# Fitting a nanobody to CutA

The target is CutA, a divalent-cation tolerance protein from a Candidatus Diapherotrites archaeon. The site spans several strands, the end of a helix and the loop that follows it.

Target sequence: MPAMSLIYSTFGSQETAEKTAKKLLEKRLIACAVFLPASSMYWWKGKLESAQEVILLAKTPKSKSVNVRAELEKIHPYETPCVLEIPASANAGYFKWLVKETALPQKPKKK

Starting nanobody: QVQLQESGGGLVQPGGSLRLSCAASGSDSDVGVMGWYRQVPGKERELVATIKRSGNTLFADSARGRFTISRGNAKNTVYLQMNNLKPEDTAVYYCWSGGLFHVPHETWGQGTQVTVSS

The two are predicted to dock like this:
């Protein structure tokens, strides 16, 4: 079965999630980014908090997962973000597309 | 709740320098990554530079080599030193603070105008 990874991470806004995903796409580290609005609850300094967040689900071949997670951790707007790998198996046609898009050269250097 | 107070914007000639400052107030344990974005009217805000509490920095290509970012000793103040300014650097510059750890405590400042023209 063709092995891919879903990279899960959360952001405080759609804007910063999109800007982060764009960098990963331009570096050909991921082929696709999906954004999901979410509500979260968590403990913070002994108090239960709620917030609105955006979930990024990024799709990449398994072989690139370590590099994607390292870069995402580096550029993420949180100091210590959650950056999770969820293993997945892709249908063959989708996997072929995924591998192709993440194997292409990076965009030309900025002007 | 974190609040960001910006200062240091203004008018400068091409080739000149400007230093932006931003101070976070509120809980000091809530301030993680800090930095600057900028926006030209009619365009999206774009990253300029960020700095983590650890000292790790990130720069946009347009800023690399010309701009420097630093944090104060208490980690709740960030400075952007902008050198060799060009007309295309004209924008509203927003101080920004990302979440500490995994919590979504992102905050934006009100913006300060930087204008580079002769």
């Amino acid at each position: 079965m063709p092995a891919m990874s879903l990279i899960y991470s959360t952001f405080g806004s759609q804007e910063t999630a999109e800007k982060t995903a764009k960098k990963l796409l331009e570096k050909r580290l991921i082929a696709c980014a999906v954004f999901l609005p979410a509500s979260s609850m968590y403990w913070w300094k002994g108090k239960l908090e709620s917030a609105q967040e955006v979930i990024l689900l990024a799709k990449t071949p398994k072989s690139k997962s370590v590099n994607v997670r390292a870069e995402l951790e580096k550029i993420h707007p949180y100091e210590t973000p959650c950056v999770l790998e969820i293993p997945a198996s892709a249908n063959a046609g989708y996997f072929k597309w995924l591998v192709k898009e993440t194997a292409l050269p990076q965009k030309p250097k900025k002007k | 709740q974190v609040q960001l107070q910006e200062s240091g914007g203004g008018l400068v000639q091409p080739g000149g320098s400007l230093r932006l400052s931003c101070a976070a107030s509120g809980s000091d344990s809530d301030v993680g990554v800090m930095g600057w974005y900028r926006q030209v009217p009619g365009k999206e805000r774009e990253l300029v530079a960020t700095i983590k509490r650890s000292g790790n920095t990130l720069f946009a290509d347009s800023a690399r080599g010309r701009f420097t970012i630093s944090r104060g000793n208490a980690k709740n103040t960030v400075y952007l030193q902008m050198n060799n300014l060009k007309p295309e650097d004209t924008a509203v510059y927003y101080c920004w603070s990302g979440g500490l750890f995994h919590v979504p405590h992102e905050t934006w400042g009100q913006g300060t105008q930087v204008t580079v023209s002769s």

All structures and binding outcomes here are computed, not measured.

At the start, the nanobody's third binding loop, CDR3, lies across CutA's Y42 and W44, and all three binding loops meet CutA's loop around E79 or its nearby helix. Each design edits the current lead, the best sequence so far. Residues are numbered sequentially along each chain and belong to the nanobody unless marked as the target's.

## CDR3 and the helix beside CDR2

Problem: L100 touches target W44 and E79, while F101 touches target W44 and T80. What does L100F+F101W do?

Solution: Predicted binding is essentially unchanged, and the starting sequence stays. F100 keeps the same partners, while W101 retains only target T80. The larger rings appear to find nothing extra to hold.

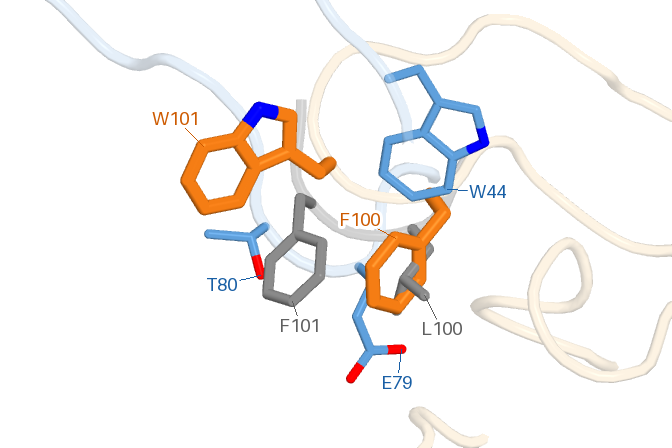
L100F+F101W beside target W44, E79 and T80, with old side chains gray, new ones orange and target residues blue. In every panel, a dashed line is a polar contact in that particular model; a bond that most other predictions lack is treated as absent in the text.

Problem: N56 has no steady partner, and P104 rests against target Y42, A51 and E53. How does N56Y+P104R fare?

Solution: Predicted binding is stronger, making this the current lead. Y56 lies against target K74, while R104 touches target E49 and A51 and hydrogen-bonds to the backbone of target S50. A ring suits lysine's hydrocarbon stem, and arginine donates hydrogen bonds that proline cannot, so either edit could contribute.

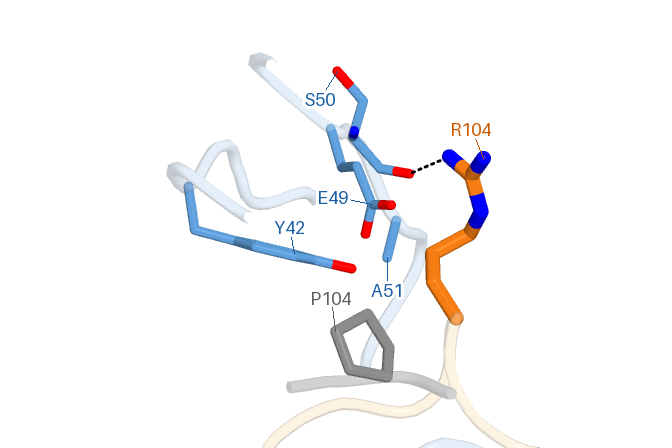
P104R near target Y42, E49, S50 and A51, with the old binder laid onto the new pose.

Problem: K52 hydrogen-bonds to the target backbone at E73, H76 and Y78, and Y56 touches target K74. G98 grazes target P77 and Y78, while V103 meets target G12 and Y78. What follows from K52Q+Y56W+G98F+V103Y?

Solution: The predicted loss is large, and the edits are dropped. No reliable pose emerges, so contacts cannot explain it. Removing lysine's charge from a cluster of backbone oxygens is one plausible cost, and added bulk is another.

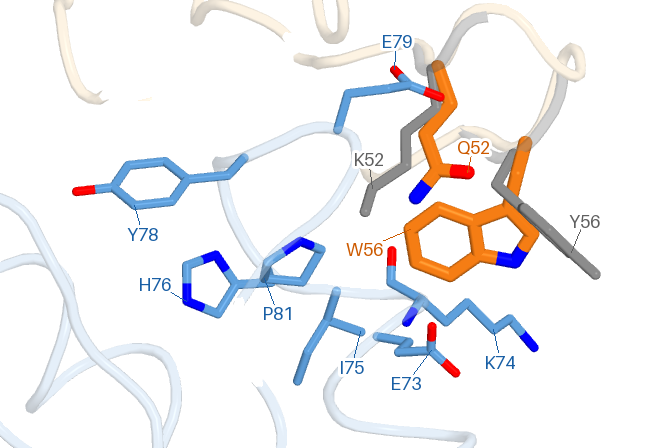
K52Q+Y56W laid onto the earlier pose, near target E73, K74, H76 and Y78.

Problem: S54 only brushes target E79, while R104 engages target E49, S50 and A51. Does S54N+R104K make a difference?

Solution: Predicted binding is about the same, so the current lead stays. N54 makes only glancing contacts, and K104 keeps the hydrogen bond to target S50. Either long, positive side chain seems able to serve here.

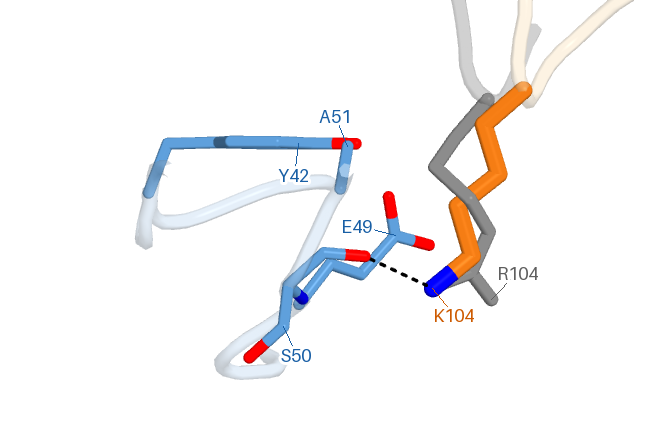
R104K beside target Y42, E49, S50 and A51.

## Around CutA's P77 and Y78

Problem: Y56 leans on target K74, and W96, at the base of CDR3, on target P77. What happens with Y56W+W96A?

Solution: Predicted binding is much weaker, and neither edit is kept. The nanobody cannot be placed with confidence. Losing W96 may undermine the loop's support, but Y56W also appears in the earlier design without a reliable pose, so the cause stays open.

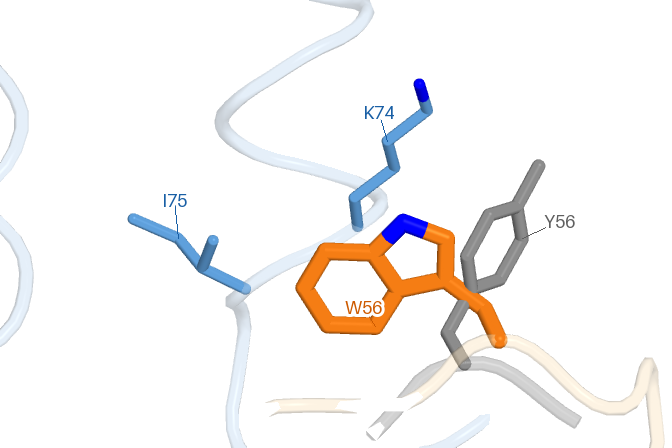
Y56W with target K74 and I75.

Problem: G98 sits at the edge of target P77 and Y78, and F101 contacts target W44 and T80. What does G98Y+F101Y bring?

Solution: It brings a predicted loss and is set aside. Y98 reaches target Y78, but Y101 loses target W44, the pose shifts, and V33 loses its backbone hydrogen bond to target E79. Making room for a ring in place of glycine may displace its neighbours.

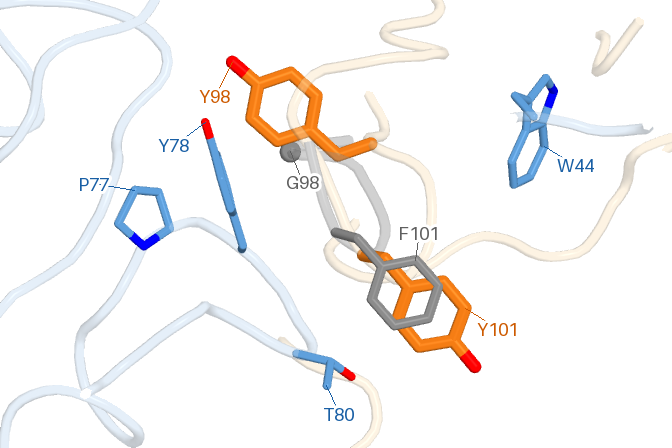
G98Y+F101Y among target W44, P77, Y78 and T80.

Problem: G32 in CDR1 scarcely reaches target E79, and F101 still meets target W44 and T80. How does G32N+F101W compare?

Solution: Predicted binding is reduced, and the current lead stands. N32 contacts target E79 and W101 adds target Y42, but W96 loses target P77 and R104 loses target E49. Local gains may be outweighed elsewhere. F101W appeared earlier without a net penalty, so it cannot simply take the blame.

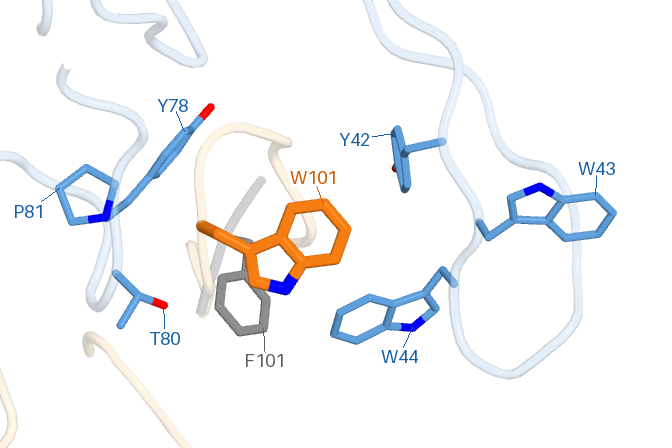
F101W near target Y42, W44 and T80.

Problem: G99 shares a backbone hydrogen bond with target E79. V103 touches target G12 and bonds through its backbone to target Y78. What is the effect of G99F+V103P?

Solution: This is a predicted gain and becomes the current lead. F99 keeps the backbone bond and adds contact with target Y78, while P103 nestles among target G12, A51, E53 and Y78. Aromatic packing and a stiffer loop are both plausible reasons.

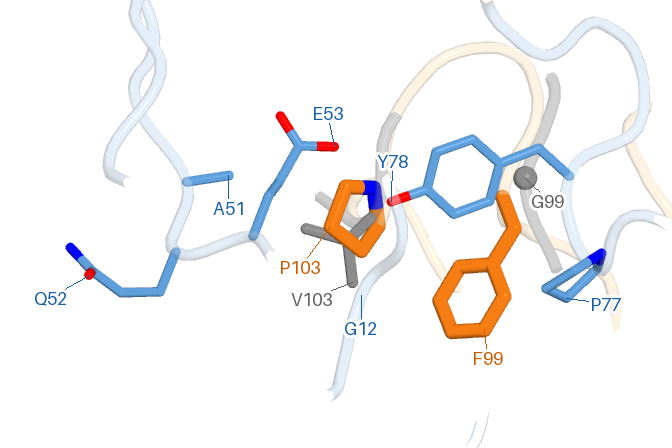
G99F+V103P with target G12, A51, E53 and Y78.

## CDR3 across CutA's Y42 and W44

Problem: G32 grazes target E79, H102 touches target Y42, P103 sits by target G12 and Y78, and H105 hydrogen-bonds to target W44 and E49. What comes of G32R+H102M+P103Y+H105G?

Solution: Predicted binding is sharply reduced, and the design is discarded. With no dependable pose, any explanation is tentative. Tyrosine may not fit proline's niche, and glycine removes H105's side-chain bonds while loosening the loop.

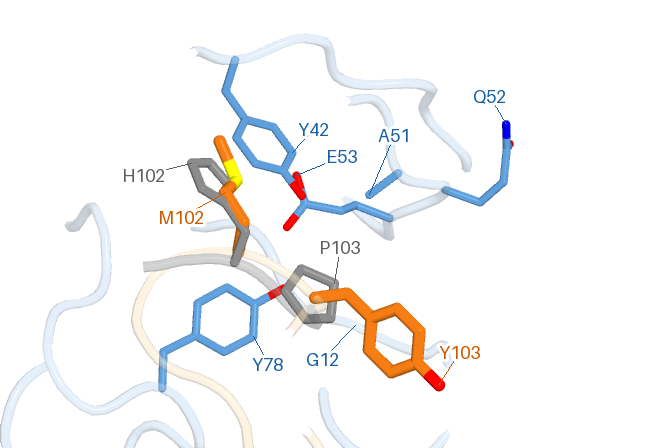
H102M+P103Y near target G12, Y42, E53 and Y78.

Problem: V33 in CDR1 touches target Y78 and E79. L100 and F101 together cover target W44, E79 and T80, and H102 meets target Y42. Where does V33P+L100I+F101I+H102Y land?

Solution: Predicted binding is improved, and all four edits enter the current lead. P33 touches target E79, both isoleucines contact target W44, and I100 retains backbone bonds to target E79 and T80. Y102 spans target Y42 and E53. Proline and branched side chains may steady the loops while tyrosine extends the contact, though no edit is isolated.

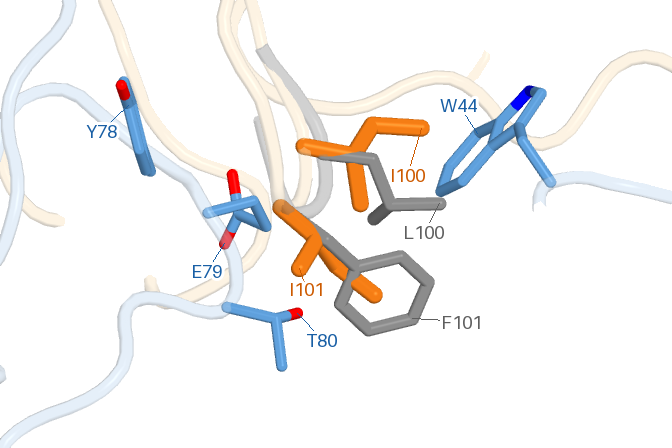
L100I+F101I beside target W44, Y78, E79 and T80.

Problem: R53 lies against target E79 and bonds to it through its own backbone, while I100's side chain touches target W44. What does R53S+I100Y change?

Solution: Predicted binding holds about level, so the edits are not adopted. S53 keeps the backbone bond and adds a side-chain bond to target E79. Y100 touches target W44, E79 and T80 with its backbone bonds intact. Those preserved bonds may matter more than the added contacts.

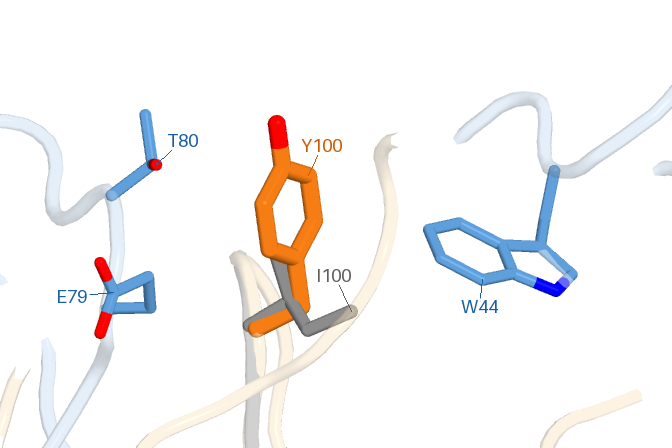
I100Y with target W44, E79 and T80.

## CutA's helix end and E79 loop

Problem: The backbone of S54 hydrogen-bonds to target E79, and Y56 covers target K74 and I75. How does S54P+Y56V turn out?

Solution: A large predicted loss leaves the current lead in place. P54 has no steady contact, V56 reaches only target K74, and R53 lets go of target E79. Proline lacks a backbone NH and may distort this turn, while valine offers the helix less surface.

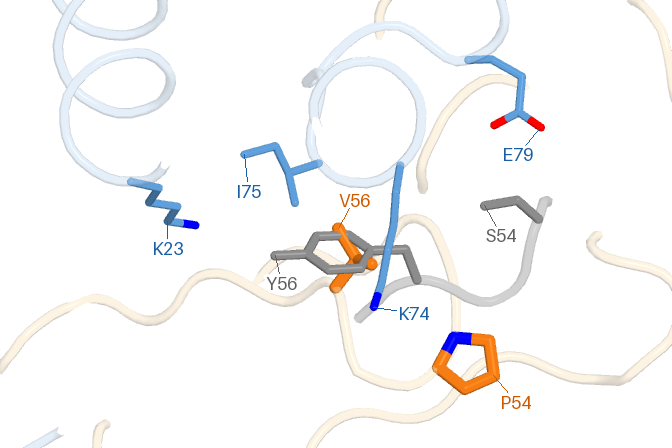
S54P+Y56V near target K23, K74, I75 and E79.

Problem: Y56 rests on target K74 and I75, and Y102 on target Y42 and E53. What about Y56I+Y102H?

Solution: Predicted binding is far weaker, so both tyrosines stay. I56 merely skims target K74, and H102 keeps target Y42 but loses target E53. K52 and R104 also lose bonds to target K74 and S50, respectively. Shrinking both side chains may loosen two separate patches at once.

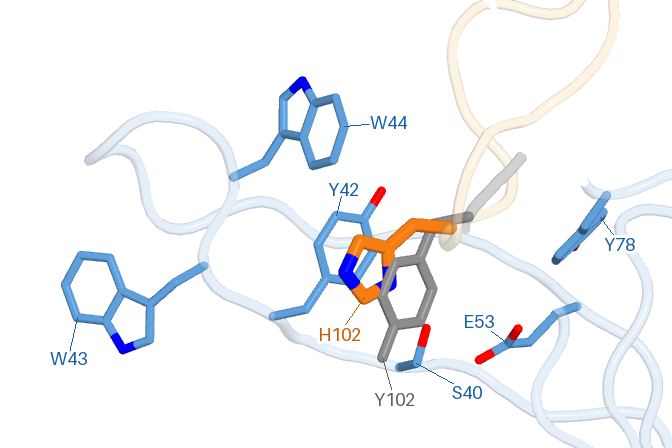
Y102H beside target S40, Y42, W44 and E53.

Problem: P33 touches target E79, while I100 contacts target W44 and pairs with the backbone of target E79 and T80. What results from P33A+I100V?

Solution: The predicted loss is large, and the pair is dropped. The pose shifts, with A33 bonding through its backbone to target E79 and V100 keeping only a bond to target T80. F99 loses target Y78 and E79. Even these small trims may remove support that aligns CDR3.

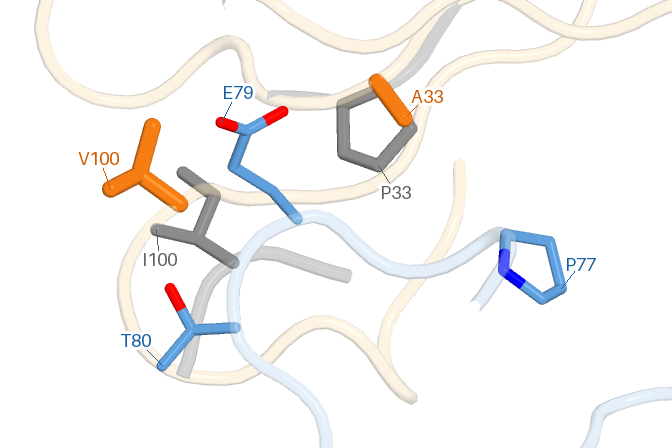
P33A+I100V near target P77, E79 and T80, with the old binder laid onto the new pose.

Problem: Y56 meets target K74 and I75, while F99 touches target Y78 and bonds to the backbone of target E79. How does Y56I+F99P do?

Solution: Predicted binding is weaker, and the current lead remains. P99 keeps both partners, but I56 touches only target K74. Hydrogen bonds from K52, R104 and H105 to target K74, S50 and E49, respectively, disappear, suggesting that the cost spreads beyond the edited positions.

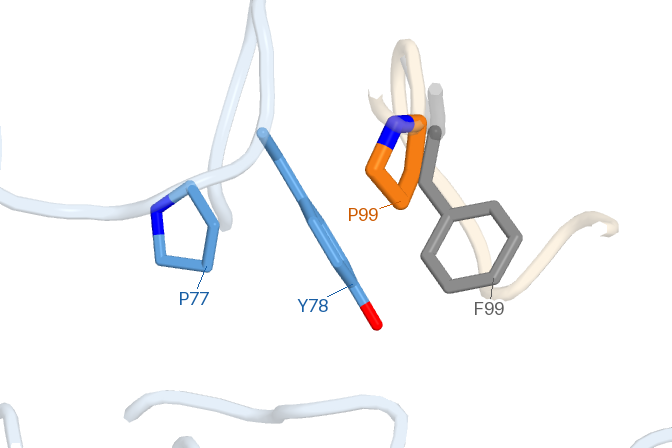
F99P with target P77 and Y78.

Problem: Y56 and F99 have those same partners, I100 touches target W44, and R104 engages target S50 and A51. What does Y56I+F99P+I100W+R104L yield?

Solution: Predicted binding is greatly reduced, and nothing carries forward. I56 and P99 behave as before, W100 contacts target W44 and E79, and L104 touches target E49 without bonding to target S50. The two added edits appear to deepen the loss, perhaps through tryptophan's bulk or the missing positive charge near target E49.

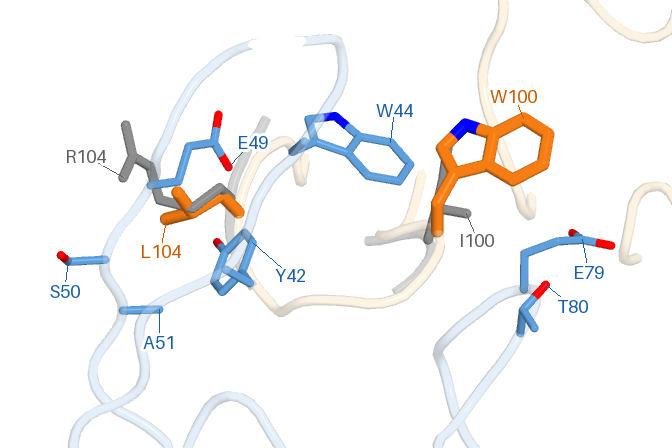
I100W+R104L among target W44, E49, S50 and E79.

## The whole interface

The best design carries V33P+N56Y+G99F+L100I+F101I+H102Y+V103P+P104R. Its predicted binding is much stronger than the starting nanobody's, and its interface is modelled with confidence.

Final sequence: QVQLQESGGGLVQPGGSLRLSCAASGSDSDVGPMGWYRQVPGKERELVATIKRSGYTLFADSARGRFTISRGNAKNTVYLQMNNLKPEDTAVYYCWSGFIIYPRHETWGQGTQVTVSS

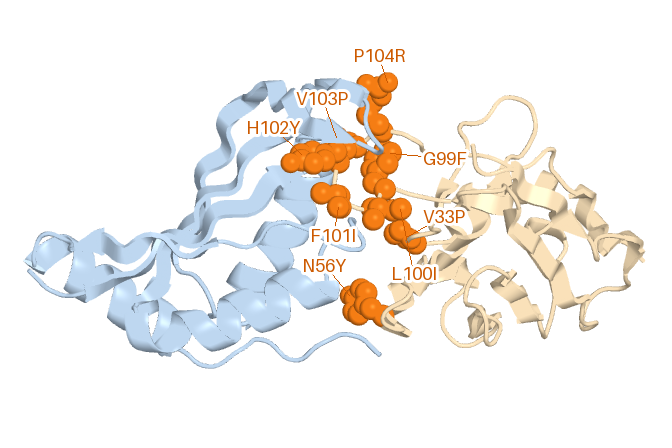
The final complex, with CutA pale blue, the nanobody pale orange and side chains that differ from the start as orange spheres.

## What CutA wants from a binder

The predictions favor a backbone hydrogen-bond network around target E79 and T80, supplied by nanobody positions 53, 54, 99 and 100, with P33 alongside. At the helix end, they favor K52 bonding to the target backbone and Y56 covering target K74 and I75.

In CDR3, they favor F99 and a compact P103 against target Y78, hydrophobic side chains at 100 and 101 against target W44, and Y102 across target Y42 and E53. Isoleucine serves at both 100 and 101, and position 100 also appears to tolerate phenylalanine or tyrosine. Arginine or lysine at 104 reaches the backbone of target S50, while H105 bonds to target E49.

The predictions disfavor designs that replace Y56, put proline at 54, add a ring at 98, enlarge G32, trim 33 and 100 together, or give up K52, W96, H105 or the positive charge at 104. Because every design changes several residues, these preferences describe combinations more firmly than single edits.